Side-chain substitutions in a minibinder for a DUF357 protein

The target was a DUF357 domain-containing protein from Methanomicrobiales: MLEKVKVPPEVYRELVAINREIHYTTDYGQIIRKAEDNGYLHAAKWLEENEDLYRRGFARGFEPSS

The starting design was this 90-residue minibinder: SLLKDKAELEKIVKDLEKESKTMDEAYRLVKRVDEKAVRILMKYGLKEAEEVDELFIDLKQAIMDNKKEKVEKLKKKIREKIKEGIEKIN

Predicted starting complex, target first:
Amino acid sequence: MLEKVKVPPEVYRELVAINREIHYTTDYGQIIRKAEDNGYLHAAKWLEENEDLYRRGFARGFEPSS
Amino acid sequence: SLLKDKAELEKIVKDLEKESKTMDEAYRLVKRVDEKAVRILMKYGLKEAEEVDELFIDLKQAIMDNKKEKVEKLKKKIREKIKEGIEKIN
């Protein structure tokens, strides 16, 4: 069973919004810039700190942690 | 209907035959089709649904890792598995 990447709920909601509006990208710097430009600042900070988890979540998906 | 569902899966197979110029294009293709393919196969109770779902996860990982040859190999595997599922829809 392939586990989704757990992220804080506020990050999750912003990542979902980013994926809906823009979609995720393989260009790690671009996704951070898009998050910042659209005011998704929890996601932007999380992305800056969690490149490996973003890369995993790109394939597996994300879910909110409690 | 059964015929509409088979036609949708056949369209997904055809879309997965197209070569993508970039990994972002490959990802957009996958996002457009992966949930629908799995959902249709699940509707008919086919074990291919789980197999295709796992292959799509592997494909997205290969896309993120920029493994062009693996991306095309996985697209081929997914097409073959979906075709096996189509043959079982009756």

Structures and binding effects alike were computed, not measured, and reflect a model's judgment of each interface.

1. The first candidate changed binder Lys31 to Asn and Met64 to Trp, and predicted affinity stayed about level. On helix 2, Asn31 hydrogen-bonded to target Asn19, which lysine had only grazed. On helix 3, Trp64 covered the same target residues as methionine: Thr26, Tyr54, Arg55 and Phe58. Binder Asp24 lost some contact with target Thr25 and Thr26, perhaps cancelling any benefit. The starting design remained the baseline.

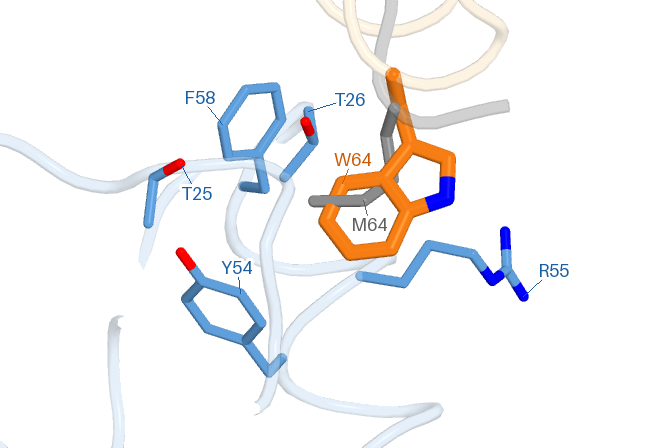
Binder Met64 to Trp, with the old side chain gray, the new one orange, and target Thr25, Thr26, Tyr54, Arg55 and Phe58 blue. Here and below, any dashes link polar atoms that lie close in one sampled model; some don't hold up in repeat predictions, and the text doesn't count them.

2. Changing binder Tyr27 to His and Met64 to Arg decreased predicted affinity. Tyr27, on helix 2, had rested against target Tyr24 and Phe58. The candidate could not be placed reliably, but a smaller ring and a new charge may both have suited this aromatic surface poorly.

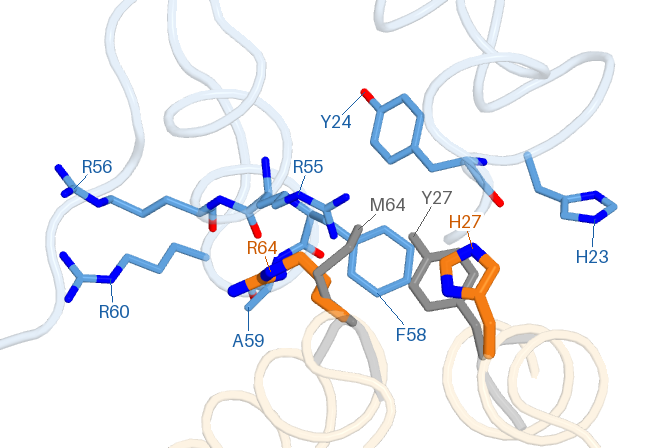
Met64 to Arg and Tyr27 to His, overlaid on the earlier pose near target Tyr24, Arg55 and Phe58.

3. For binder Asp24 to Ile with Ile63 to Val, the predicted effect was negative. Asp24 had hydrogen-bonded to target Thr25 and the Thr26 backbone, which an isoleucine side chain cannot do. Valine shortened a side chain that had met target Phe58. With the new pose uncertain, either could have been responsible.

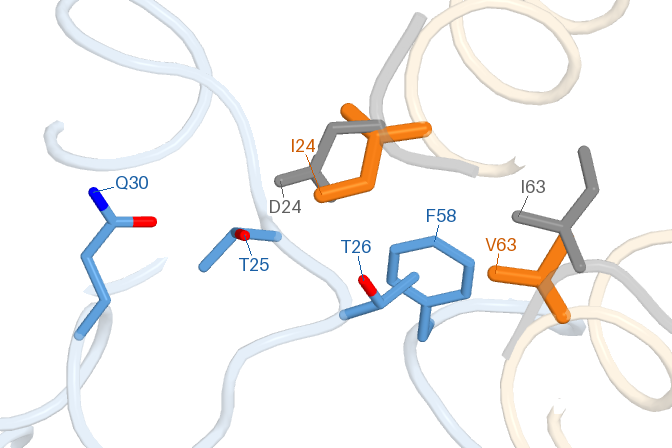
Asp24 to Ile and Ile63 to Val, overlaid on the earlier pose near target Thr25, Thr26 and Phe58.

4. Binder Arg28 to Tyr, Ile57 to Tyr and Met64 to Gln together brought a predicted loss. Arg28 had touched target His23, and Ile57 target Leu2. Bulky rings there, or a polar amide at 64, might have fitted badly, but no dependable arrangement emerged to distinguish these possibilities.

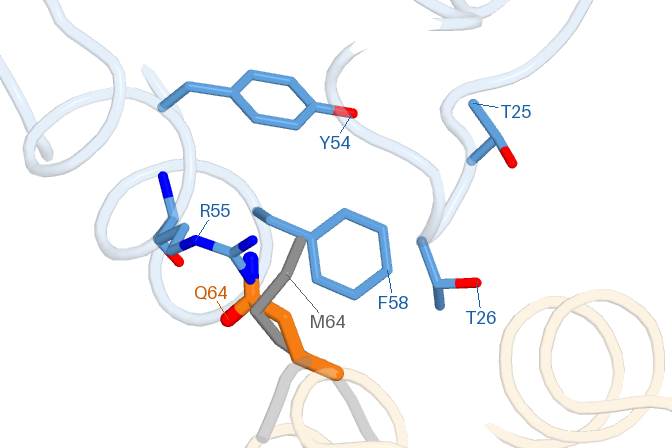
Met64 to Gln, with target Thr26, Tyr54, Arg55 and Phe58.

5. On its own, binder Met64 to Phe was predicted to be tolerated, with no clear change. Phenylalanine preserved the hydrophobic character that methionine had offered target Tyr54 and Phe58, although this candidate's placement was doubtful. The baseline kept methionine.

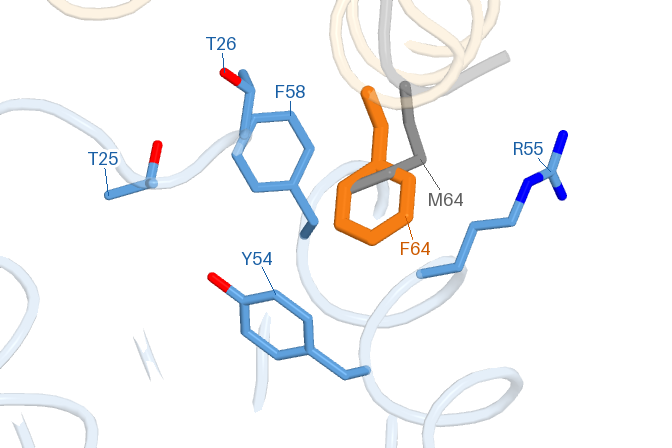
Met64 to Phe, beside target Thr26, Tyr54, Arg55 and Phe58.

6. Binder Ala26 to Leu, on helix 2, produced a large predicted gain. Neither residue made steady contact with the target. Nearby, however, binder Asp24 now packed against target Thr26, and binder Tyr27 hydrogen-bonded to the backbone of target Phe58. The larger side chain may have acted within the binder, settling the helix that carried both. This became the baseline.

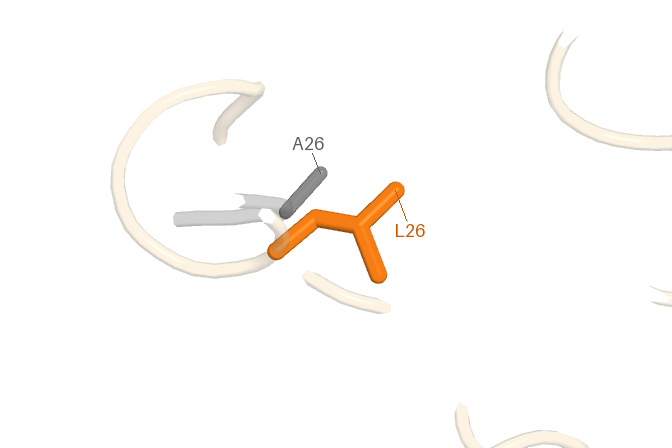
Ala26 to Leu, with no target residue close enough to draw.

7. With binder Ile57 to Ala, on helix 3, predicted affinity decreased sharply. Isoleucine had lain against target Leu2 and Ala59, whereas alanine scarcely reached them. In this background, nothing appeared to replace the lost hydrophobic contact.

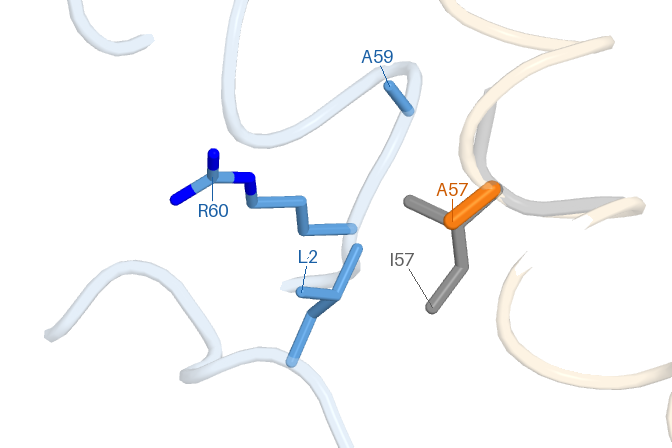
Ile57 to Ala, with target Leu2, Ala59 and Arg60.

8. Pairing binder Ile57 to Ala with Gln61 to Glu was predicted to be very damaging. Both original residues had touched target Ala59, and the new complex was too uncertain to interpret. The added charge evidently did not rescue the alanine.

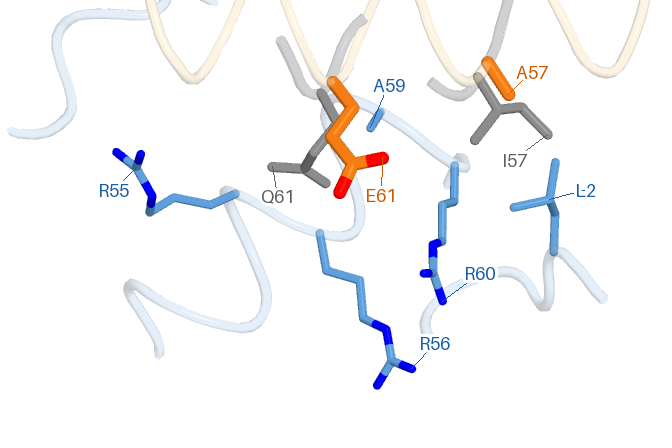
Ile57 to Ala and Gln61 to Glu, near target Leu2, Arg55, Ala59 and Arg60.

9. The next candidate combined binder Asp53 to Glu, Ile57 to Ala and Met64 to Phe, for a large predicted loss. Glu53 reached target Leu2, which Ala57 also touched, and Phe64 retained methionine's partners. Yet binder Asp24 and Tyr27 lost their packing against target Thr26 and Tyr24, respectively, suggesting a cost to the fit of helix 2.

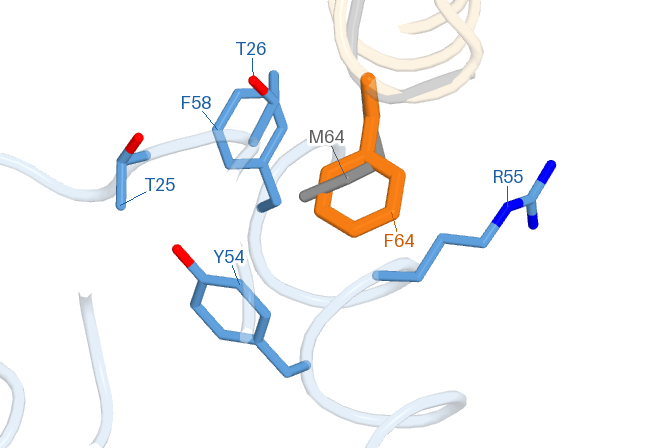
Met64 to Phe, among target Thr26, Tyr54, Arg55 and Phe58.

10. Binder Lys31 to Ile, Glu50 to Gln and Ile63 to Gln had a strongly negative predicted effect. Of the original residues, only Ile63 had made substantial contact, with target Phe58. A polar amide beside that ring was a plausible cause, though it was not isolated and the pose was unreliable.

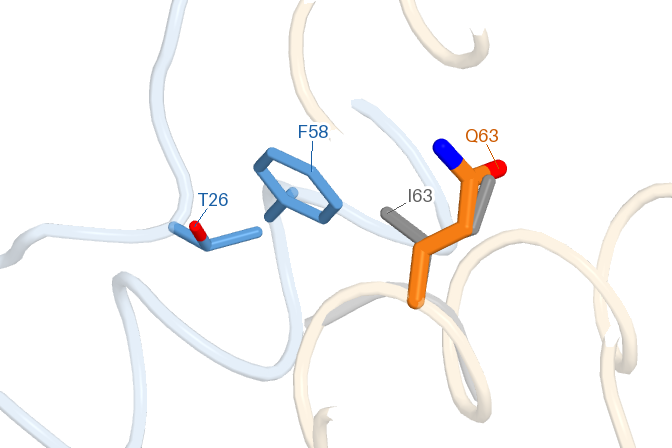
Ile63 to Gln, with target Thr26 and Phe58.

11. After binder Asp15 to Glu, Lys31 to Asn and Asp53 to Glu, predicted affinity increased. None of the new residues steadily touched the target, and binder Lys60 lost a hydrogen bond to the backbone of target Ala59, so the contacts did not explain the gain. Glutamate generally suits helices better than aspartate, which may have helped helices 1 and 3. All three substitutions entered the baseline.

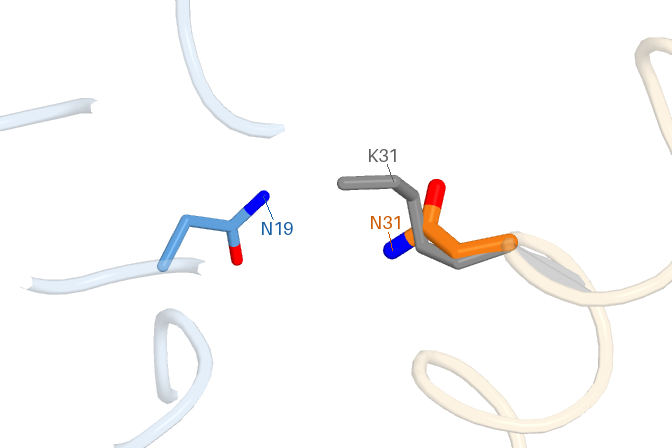
Lys31 to Asn, near target Asn19.

12. Binder Glu50 to Asp with Gln61 to Glu was predicted to be damaging. Position 50 still had no steady target partner, and Glu61 met target Ala59 as glutamine had. The contacts left this loss unexplained.

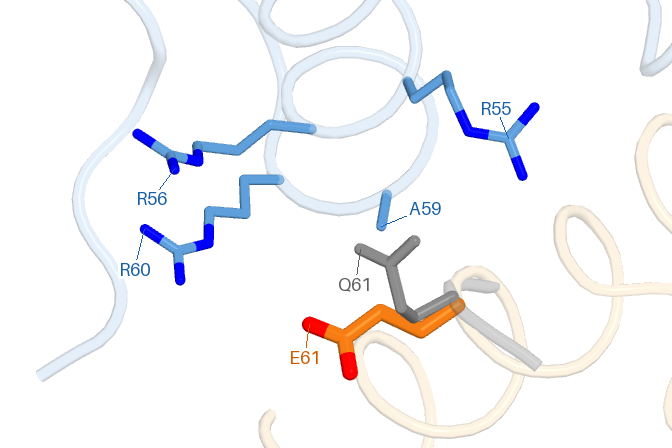
Gln61 to Glu, with target Arg55, Arg56, Ala59 and Arg60.

13. Combining binder Ile57 to Ala, Met64 to Phe and Val71 to Ile decreased predicted affinity. Ala57 kept contact with target Leu2 and added target Arg60, while binder Glu53 reached that leucine and binder Glu54 formed a salt bridge with that arginine. Position 71, on helix 4, made no steady contact. Binder Asp24 lost a hydrogen bond and packing with target Thr26, which may have outweighed the additions.

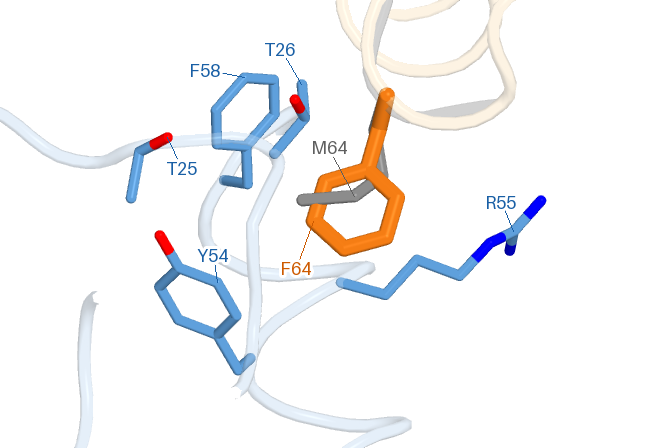
Met64 to Phe, alongside target Thr26, Tyr54, Arg55 and Phe58.

14. For binder Ser20 to Pro with Ile57 to Ala, the predicted effect was positive. Ala57 again touched target Leu2 and Arg60, with binder Glu53 against the leucine and Glu54 bridging to the arginine, but now binder Asp24 kept its contacts. Alanine may have left room for the salt bridge, while Pro20, without a steady target partner, may have stiffened its loop. Neither could be credited alone, and both joined the baseline.

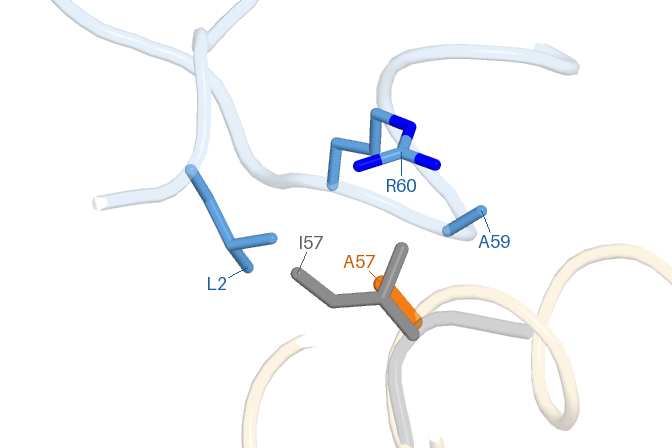
Ile57 to Ala, beside target Leu2, Ala59 and Arg60.

15. Binder Ala57 to Val and Met64 to Phe gave a predicted loss. Valine touched target Ala59 in place of Arg60, Phe64 kept the usual partners, and binder Gln61 gained contacts with target Arg55. These apparently did not make up for losing the binder's Glu54 salt bridge and its Asp24 packing against target Thr26.

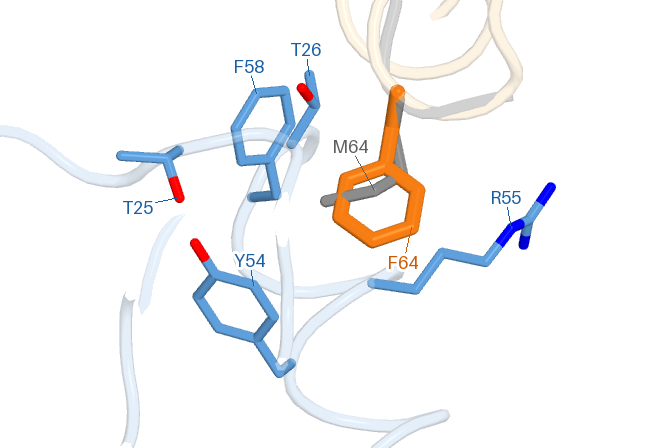
Met64 to Phe, with target Thr26, Tyr54, Arg55 and Phe58.

16. The single binder substitution Ile63 to Thr greatly decreased predicted affinity. Isoleucine had sat against target Phe58, but the smaller, more polar threonine only brushed it and target Thr26. Binder Asp24 also lost its packing against Thr26. This was the clearest sign that position 63 needed hydrophobic bulk.

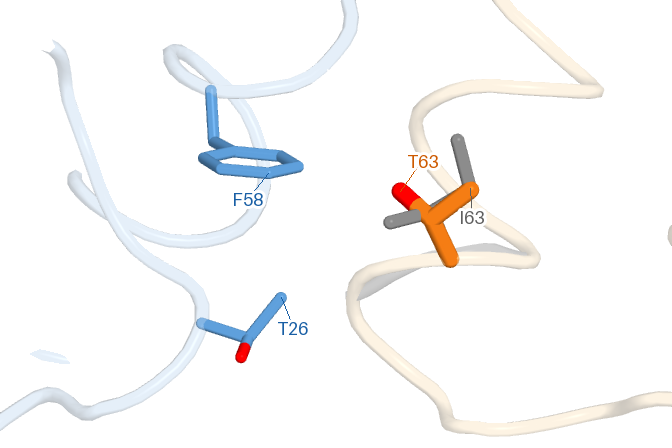
Ile63 to Thr, near target Thr26 and Phe58.

17. Binder Ala57 to Leu with Gln61 to Tyr was predicted to be highly damaging. Leucine added target Ala59 to its contacts, and tyrosine reached target Arg56 and hydrogen-bonded to Arg60. However, the binder again lost its Glu54 salt bridge and Asp24 packing against target Thr26. The extra bulk may have displaced more useful interactions.

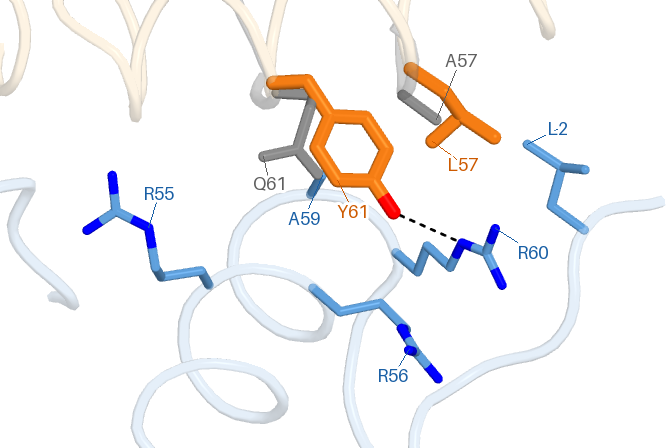
Gln61 to Tyr and Ala57 to Leu, with target Leu2, Arg56, Ala59 and Arg60.

18. From binder Glu10 to Arg, Gln61 to Phe and Met64 to Lys came a large predicted loss. Glu10, on helix 1, had lacked steady target contact. No trustworthy pose was found, but a ring beside target Ala59 or a charge beside target Tyr54, Arg55 and Phe58 could have been unfavorable.

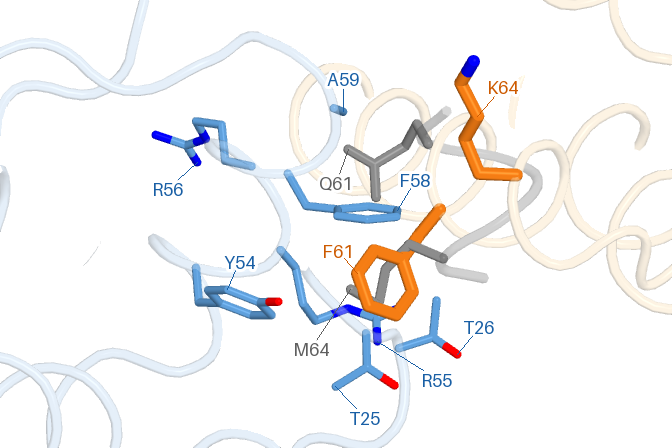
Gln61 to Phe and Met64 to Lys, near target Tyr54, Arg55, Phe58 and Ala59.

19. With binder Lys60 to His and Ile63 to Pro, the predicted effect was strongly negative. The original residues had met target Ala59 and Phe58, respectively. Proline could have both distorted helix 3 and removed hydrophobic contact, though the modelled complex was too uncertain to show this.

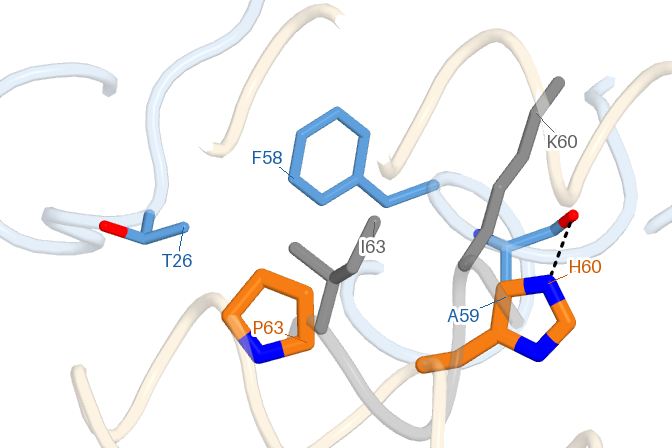
Lys60 to His and Ile63 to Pro, with target Thr26, Phe58 and Ala59.

The best design was candidate 14, with a confidently modelled interface and a large predicted gain over the start. It carried Asp15 to Glu, Ser20 to Pro, Ala26 to Leu, Lys31 to Asn, Asp53 to Glu and Ile57 to Ala.

Its sequence was: SLLKDKAELEKIVKELEKEPKTMDELYRLVNRVDEKAVRILMKYGLKEAEEVEELFADLKQAIMDNKKEKVEKLKKKIREKIKEGIEKIN

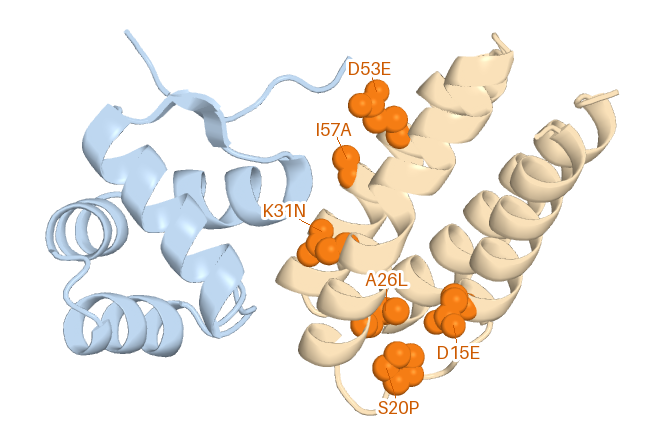
The final complex, with the target pale blue, the binder pale orange, and side chains that differ from the start as orange spheres.

The predictions favored a binder that surrounded target Phe58 with an aromatic Tyr27 and hydrophobic Ile63 and Met64, while binder Asp24 hydrogen-bonded to target Thr25 and Thr26. Around these, binder Arg28 met target His23, binder Lys60 and Gln61 covered target Ala59, and binder Asp65 formed a salt bridge with target Arg55. Leucine at binder position 26 was strongly favored despite having no steady target contact. A small Ala57 was favored only in company with Pro20, in a design where binder Glu53 reached target Leu2 and binder Glu54 paired with target Arg60.

The predictions argued against a small, polar residue at binder position 63. On the weaker evidence of combined substitutions, they also disfavored charged or polar residues at 64 and glutamate or aromatic rings at 61. Rings at 64 offered no predicted advantage, and new contacts along helix 3 did not pay off when binder Asp24 loosened its hold on target Thr26.